The target is a lipid/polyisoprenoid-binding YceI-like domain-containing protein from Nonlabens.

Target sequence: MKNLTLLITVTLFLLVNLQRERFLTRTGQVQFNASVPSFEPVEAINNNATIVLDVKSGELAALVLLRGFKFPIALMEEHFNENYVESDTYPKAVLKGTLAEFSSTALDDALLHEYTFNGTIELHGKKELLEFPVNLIQSGEQVKLTANFTLLPERFNIEIPSIVSNKIADEINVSVNAVLEKR

Starting minibinder sequence: SKPRRKWSKEEQEDSLDRMEMMSELIREAMQSVIDNGGNADETIGFIRGLSDAFMEYYQEYYENVILFRL

A model of the two together, with the target as the first chain:
């Protein structure tokens, strides 16, 4: 009885895996830019985003540890973590939602496809709705994902000190660029 | 696969932080199933994807921390 139960469990697990495709990476690239023209660039890059896409449901999640954002200037990186996002208290940014009208066969043609993402982002302890286009193209065992969207620090209670508020943009431009591997 | 090496204390802590946060994301996805009346049909693939990512973080931790203590 124990061996038959184990066999049934293993068989069901294998059947489920054969019917579903998942793509993920742990090295997704997220860049943001808050530069104001005529002032020093305010930009950072994180190359360790976790991104999971379930191609059957179109569900998408991205996780970024805020301490992983690298700035050209170390003092600016320190201020980002200590003063803006408060990464000791709020260590992560999390995106979670779905790609509208996504189907399991959408990427089989190996052409570029654009889907509307609908979901939420949690940042600095605040969860906000987001909608933006996501571009996907599958090549073999990989899916390339790109997206661009904006965030308003005010929506997340992220305070920009008045001494620098004229040097940092009110809108943050976010770019995501990742290659997800099939699992 | 990447070459294995003994991780620094900071690298170990970062890995544990990622596993903890991944666990929270998995719990949220499971809560979504509960909120949708227990129907996991459209979400189970996503939960498995999140679990795959967690297990990859754990495997790295095992290979670069636990095995170096044995």
């Amino acid at each position: 009885m124990k061996n038959l139960t184990l066999l049934i469990t293993v068989t069901l697990f294998l059947l489920v895996n054969l019917q579903r495709e998942r793509f993920l990476t742990r090295t997704g690239q997220v860049q943001f830019n808050a530069s104001v023209p005529s002032f020093e660039p305010v930009e950072a890059i994180n190359n360790n985003a976790t991104i999971v896409l379930d191609v059957k449901s179109g569900e998408l999640a991205a996780l970024v540890l805020l301490r992983g954002f690298k700035f050209p200037i170390a003092l600016m990186e320190e201020h980002f973590n200590e003063n803006y996002v408060e990464s000791d208290t709020y260590p992560k940014a999390v995106l979670k939602g779905t790609l509208a009208e996504f189907s399991s066969t959408a990427l089989d043609d190996a052409l570029l496809h654009e889907y509307t993402f609908n979901g939420t982002i949690e940042l600095h302890g605040k969860k906000e709705l987001l909608e933006f286009p996501v571009n996907l193209i599958q090549s073999g065992e990989q899916v390339k994902l790109t997206a661009n969207f904006t965030l308003l620090p005010e929506r997340f209670n992220i305070e920009i000190p008045s001494i620098v508020s004229n040097k940092i943009a009110d809108e943050i431009n976010v770019s995501v660029n990742a290659v997800l591997e099939k699992r | 696969s990447k070459p294995r090496r003994k991780w620094s204390k900071e690298e170990q802590e970062d890995s544990l932080d990622r596993m903890e946060m991944m666990s929270e994301l998995i719990r949220e996805a499971m809560q979504s199933v509960i909120d949708n009346g227990g129907n996991a049909d459209e979400t189970i693939g996503f939960i498995r994807g999140l679990s795959d990512a967690f297990m990859e973080y754990y495997q790295e931790y095992y290979e670069n921390v636990i095995l170096f203590r044995l």

All structures and outcomes described here are computed predictions, and none has been checked by experiment.

The first variant, E24W, is a far poorer predicted binder than the starting design. Glu24, in the binder's first helix, forms a salt bridge with target Lys92. Tryptophan replaces that charge with a bulky ring, which may explain the loss, although the variant cannot be placed reliably on the target.

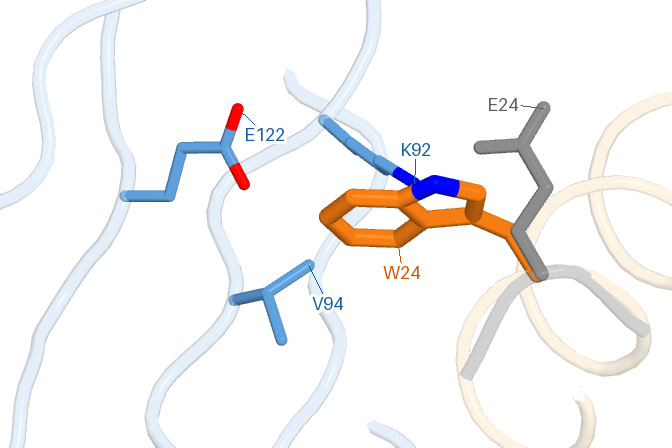
E24W laid onto the earlier pose, with the old side chain in gray, the new one in orange, and target Lys92, Val94 and Glu122 in blue. The close-ups each come from a single predicted structure, whose polar contacts are dashed; a bond that most other predictions lack is treated as absent in the text.

With R18D+G49W, predicted affinity decreases sharply. Binder Arg18 hydrogen-bonds to the backbone of target Asn48 and lies against Leu65, while Gly49, in the binder's second helix, just grazes target Arg22, Leu24 and Val52. No dependable binding mode emerges, and either the charge reversal or the added bulk could be responsible.

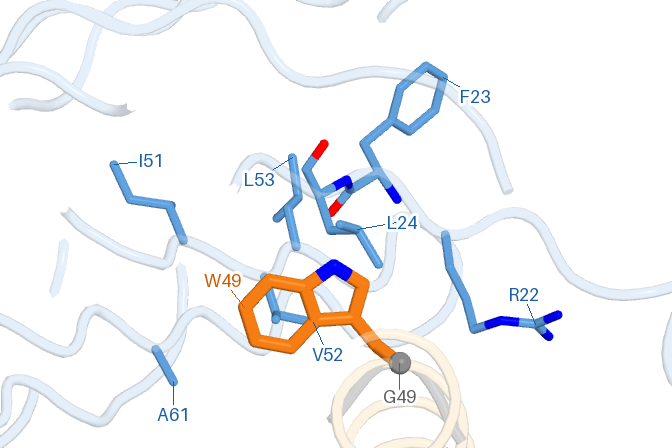
G49W superimposed on the earlier pose, near target Arg22, Leu24 and Val52.

R48Q greatly increases predicted affinity. In the second helix, Arg48 contacts target Val16 and Asn17 but also holds its positive charge close to target Arg22. Glutamine instead hydrogen-bonds to Arg22 and the Arg20 backbone and rests against Gln19, while binder Asp41 gains salt bridges to target Arg20 and Lys56. Trading repulsion for hydrogen bonds probably accounts for the gain. This variant becomes the template, the best design so far, on which further substitutions are made.

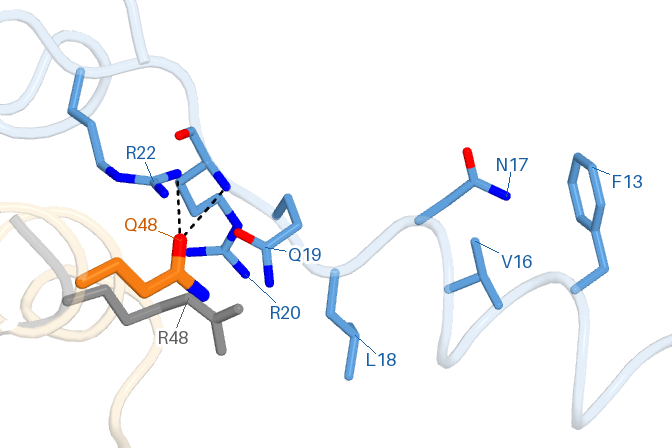
R48Q with target Val16, Asn17, Gln19, Arg20 and Arg22.

E60W makes a much poorer predicted binder than the template. It removes a salt bridge between the second helix and target Arg26, and the resulting pose is uncertain. The result suggests that an aromatic ring cannot stand in for the acid beside this arginine.

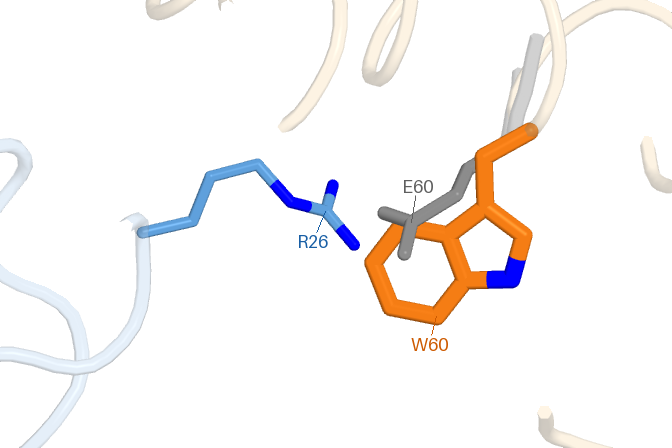
E60W beside target Arg26.

Predicted affinity is essentially unchanged by R27E. Neither side chain at this first-helix position keeps a lasting contact with the target, which may be why reversing the charge matters so little. The template keeps Arg27.

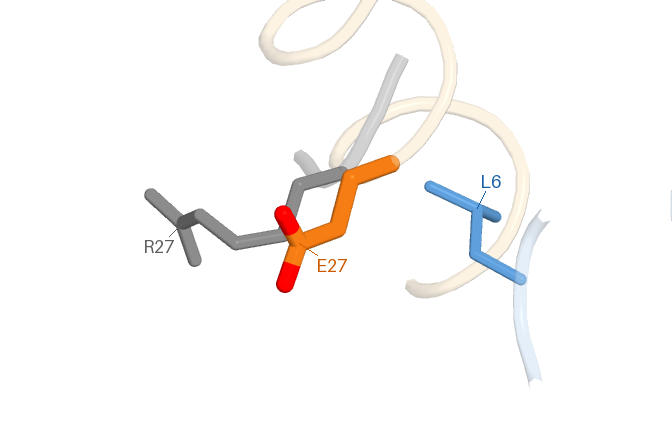
R27E with target Leu6.

G49Q+L50T brings a large decrease in predicted affinity. In the template, binder Leu50 sits against target Val52, which Gly49 also approaches. The pair adds bulk at one position and puts a smaller, more polar side chain at the other. Either could disturb this hydrophobic contact, but the variant has no reliable pose and the effects cannot be separated.

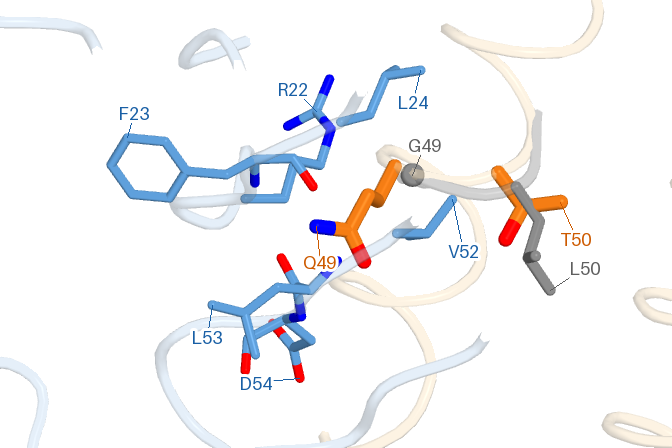
G49Q+L50T laid onto the earlier pose, near target Arg22, Leu24, Val52 and Asp54.

The Q48Y variant is a far poorer predicted binder. Tyrosine still touches target Arg22 but loses glutamine's hydrogen bonds. Binder Asp41 also loses its salt bridges, and binder Phe46 its contact with target Lys96. Since tyrosine is neutral too, avoiding positive charge seems insufficient here: the size and hydrogen-bonding geometry of glutamine probably matter as well.

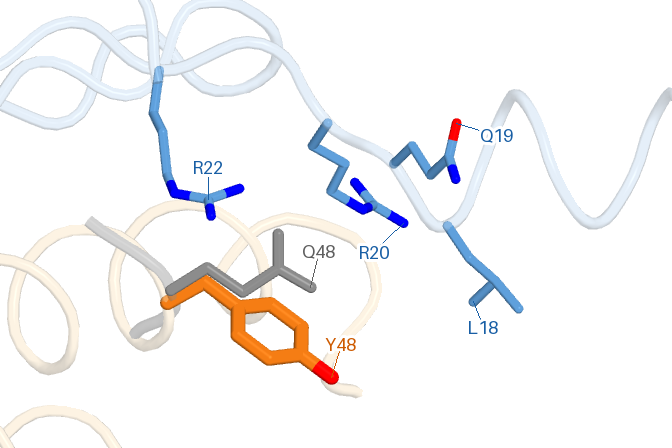
Q48Y with target Leu18, Gln19, Arg20 and Arg22.

Predicted affinity decreases steeply with G49V alone. Glycine, with no side chain, lies just within reach of target Arg22, Leu24 and Val52, and valine leaves the binder without a convincing placement. The second helix probably passes too close to the target's strands to fit a branched side chain. Crowding would also be consistent with the variants carrying tryptophan or glutamine here.

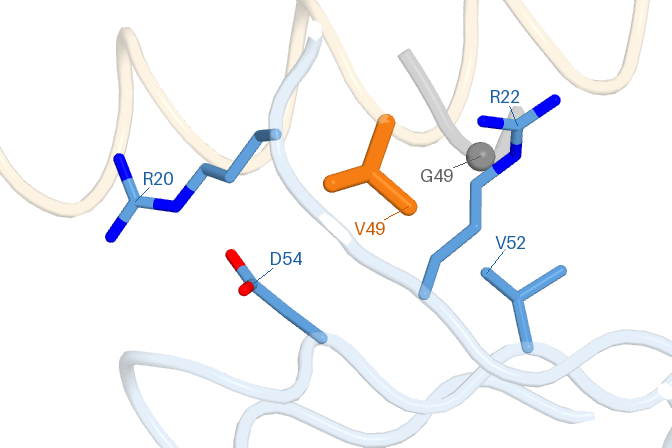
G49V among target Arg20, Arg22, Val52 and Asp54.

T43H leaves predicted affinity about where it was. Thr43, in the loop between the binder's helices, only brushes target Glu59, whereas histidine hydrogen-bonds to it. Meanwhile, binder Phe46 loses contact with target Lys96. The new bond brings no net benefit, and the substitution is not kept.

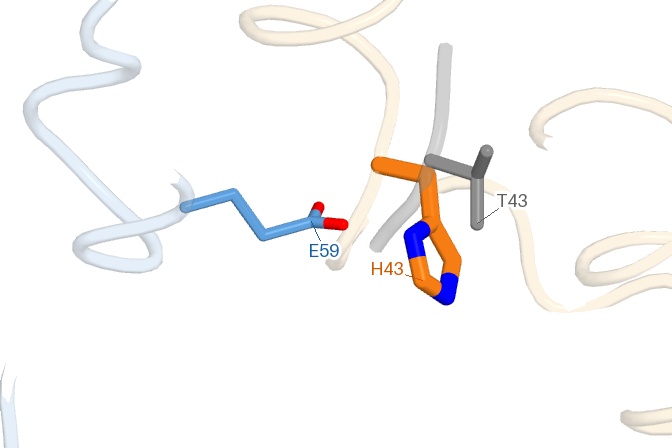
T43H beside target Glu59.

M22L yields a better predicted binder and becomes the template. Met22, in the first helix, touches target Thr50 and Leu63, while leucine touches only Leu63. Binder Arg18 gains a hydrogen bond to Thr50 and binder Leu25 meets target Val94, so the more compact side chain may help its neighbors settle against the strands. The Phe46 contact with target Lys96 disappears here too, suggesting that it is dispensable.

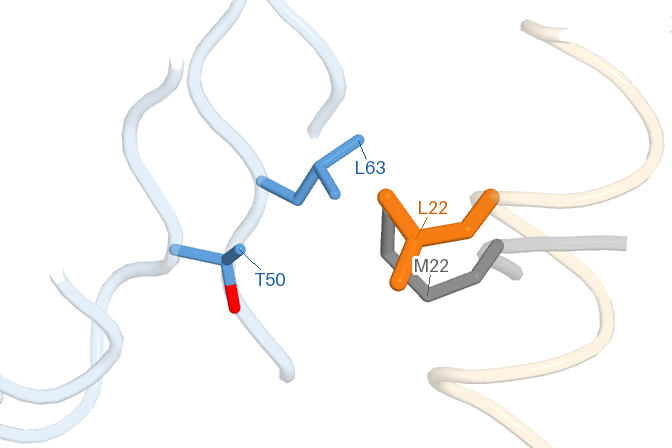
M22L with target Thr50 and Leu63.

E10R has no appreciable effect on predicted affinity. Glu10, early in the first helix, has no persistent partner, whereas arginine reaches target Arg67. The added contact may be offset by repulsion between the two positive charges, and Glu10 stays.

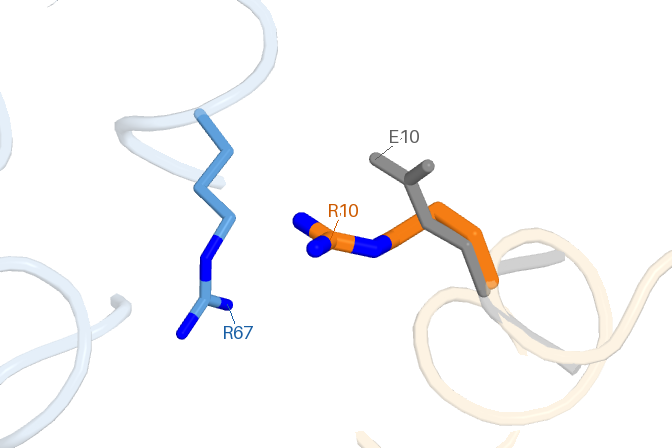
E10R beside target Arg67.

With E42K, predicted affinity holds level. This binder loop residue hydrogen-bonds to target Ser57 through its backbone both before and after the substitution, which probably explains the tolerance of either charge. The template is unchanged.

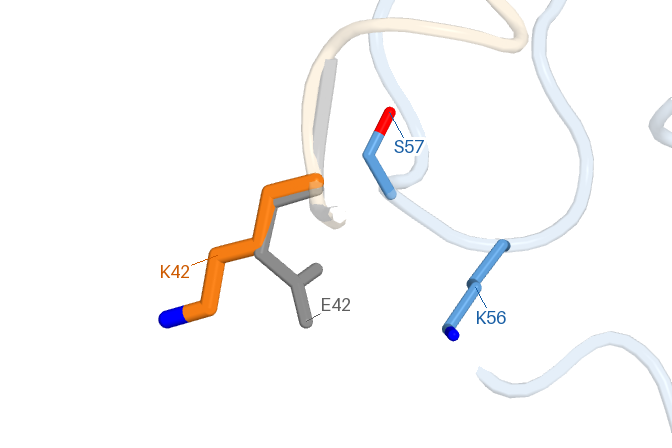
E42K near target Lys56 and Ser57.

R18M+G49E is a much poorer predicted binder. Methionine cannot reproduce the hydrogen bonds from binder Arg18 to target Asn48 and Thr50, and glutamate brings bulk and charge to the close approach at target Val52. The complex is too uncertain to show new contacts, but the G49V result makes position 49 the likelier cause.

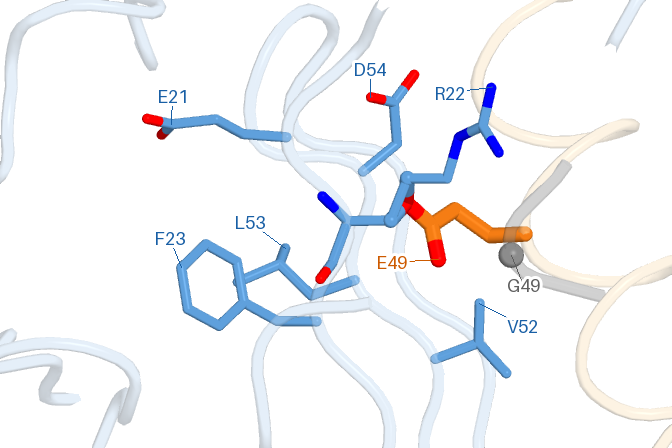
G49E among target Glu21, Arg22, Val52 and Asp54.

Predicted affinity increases with D17L+S32R, and both first-helix substitutions enter the template. Asp17, paired with target Arg67 in the starting design, by now only rests against target Leu65. Leucine offers that surface a nonpolar partner and also reaches target Pro91. Ser32 has no regular contact, whereas arginine forms a salt bridge with target Glu59. The gain comes despite losing the contacts of binder Leu25 with target Val94 and binder Glu42 with target Ser57, and it cannot be assigned to either substitution alone.

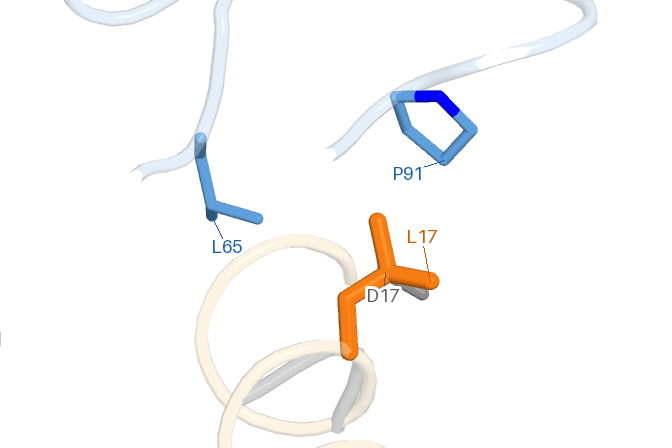
D17L with target Leu65 and Pro91.

R18M by itself gives much the same predicted affinity as the template. Arginine's hydrogen bonds to target Asn48 and Thr50 give way to methionine contacts with Leu63, Val64 and Leu65, and binder Met21 picks up target Val94. Hydrophobic packing appears to compensate for the polar bonds, which further implicates G49E in the earlier pair. Arg18 is retained.

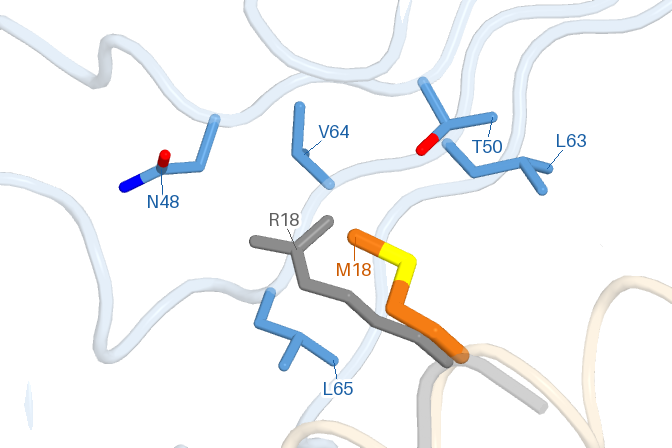
R18M with target Asn48, Thr50, Leu63, Val64 and Leu65.

The K2P variant is neither a better nor a poorer predicted binder. Position 2 lies in the binder's N-terminal loop, where neither lysine nor proline engages the target consistently, and the substitution is not carried forward.

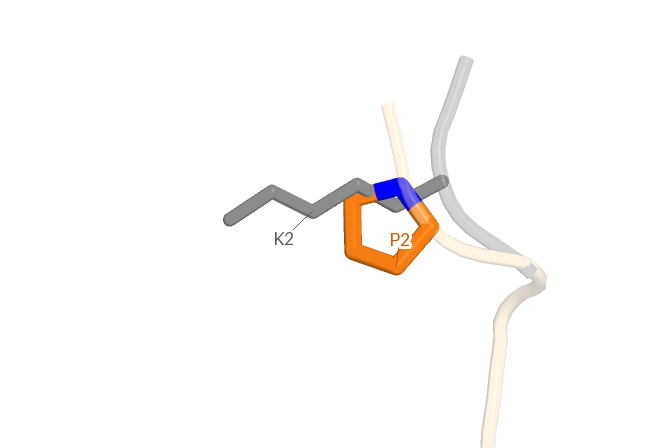
K2P, with no target residue close enough to be drawn.

The best design overall carries D17L+M22L+S32R+R48Q. It is a far better predicted binder than the starting design, and its interface is modelled with confidence.

Final sequence: SKPRRKWSKEEQEDSLLRMEMLSELIREAMQRVIDNGGNADETIGFIQGLSDAFMEYYQEYYENVILFRL

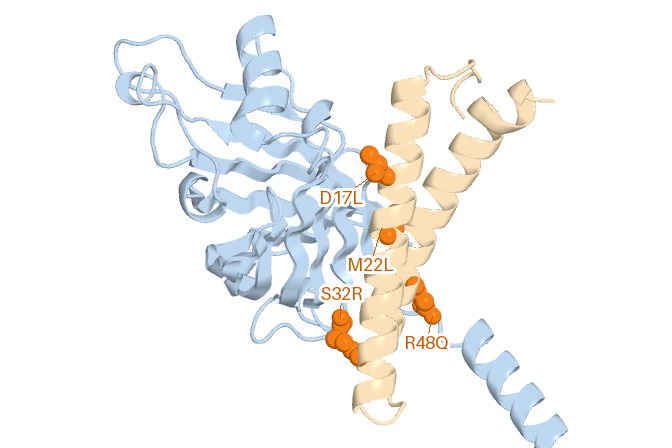
The final complex, with the target in pale blue, the binder in pale orange, and side chains that differ from the start as orange spheres.

Against this target, the predictions favor a first helix with a nonpolar face: Leu17, Met21, Leu22 and Leu25 together cover target Leu63, Leu65 and Pro91. Position 18 accepts either arginine's hydrogen bonds or methionine's packing. Further along the helix, Glu28 and Arg32 complement target Lys96 and Glu59. On the second helix, Phe46 and Leu50 supply hydrophobic contact around target Val52, although neither has been varied alone.

The target's basic residues are best met, in these models, by acids and neutral hydrogen-bonding groups. Binder Asp41 pairs with target Arg20 and Lys56, and binder Asp52, Glu56 and Glu60 with the patch formed by target Arg22, Arg26 and Arg183. Glutamine is strongly preferred to arginine or tyrosine at binder position 48, while the substitutions tried at 2, 10, 27, 42 and 43 make little difference. The predictions argue against exchanging Glu24 or Glu60 for tryptophan, and they favor keeping glycine at 49, where every variant with a larger residue is a far poorer predicted binder.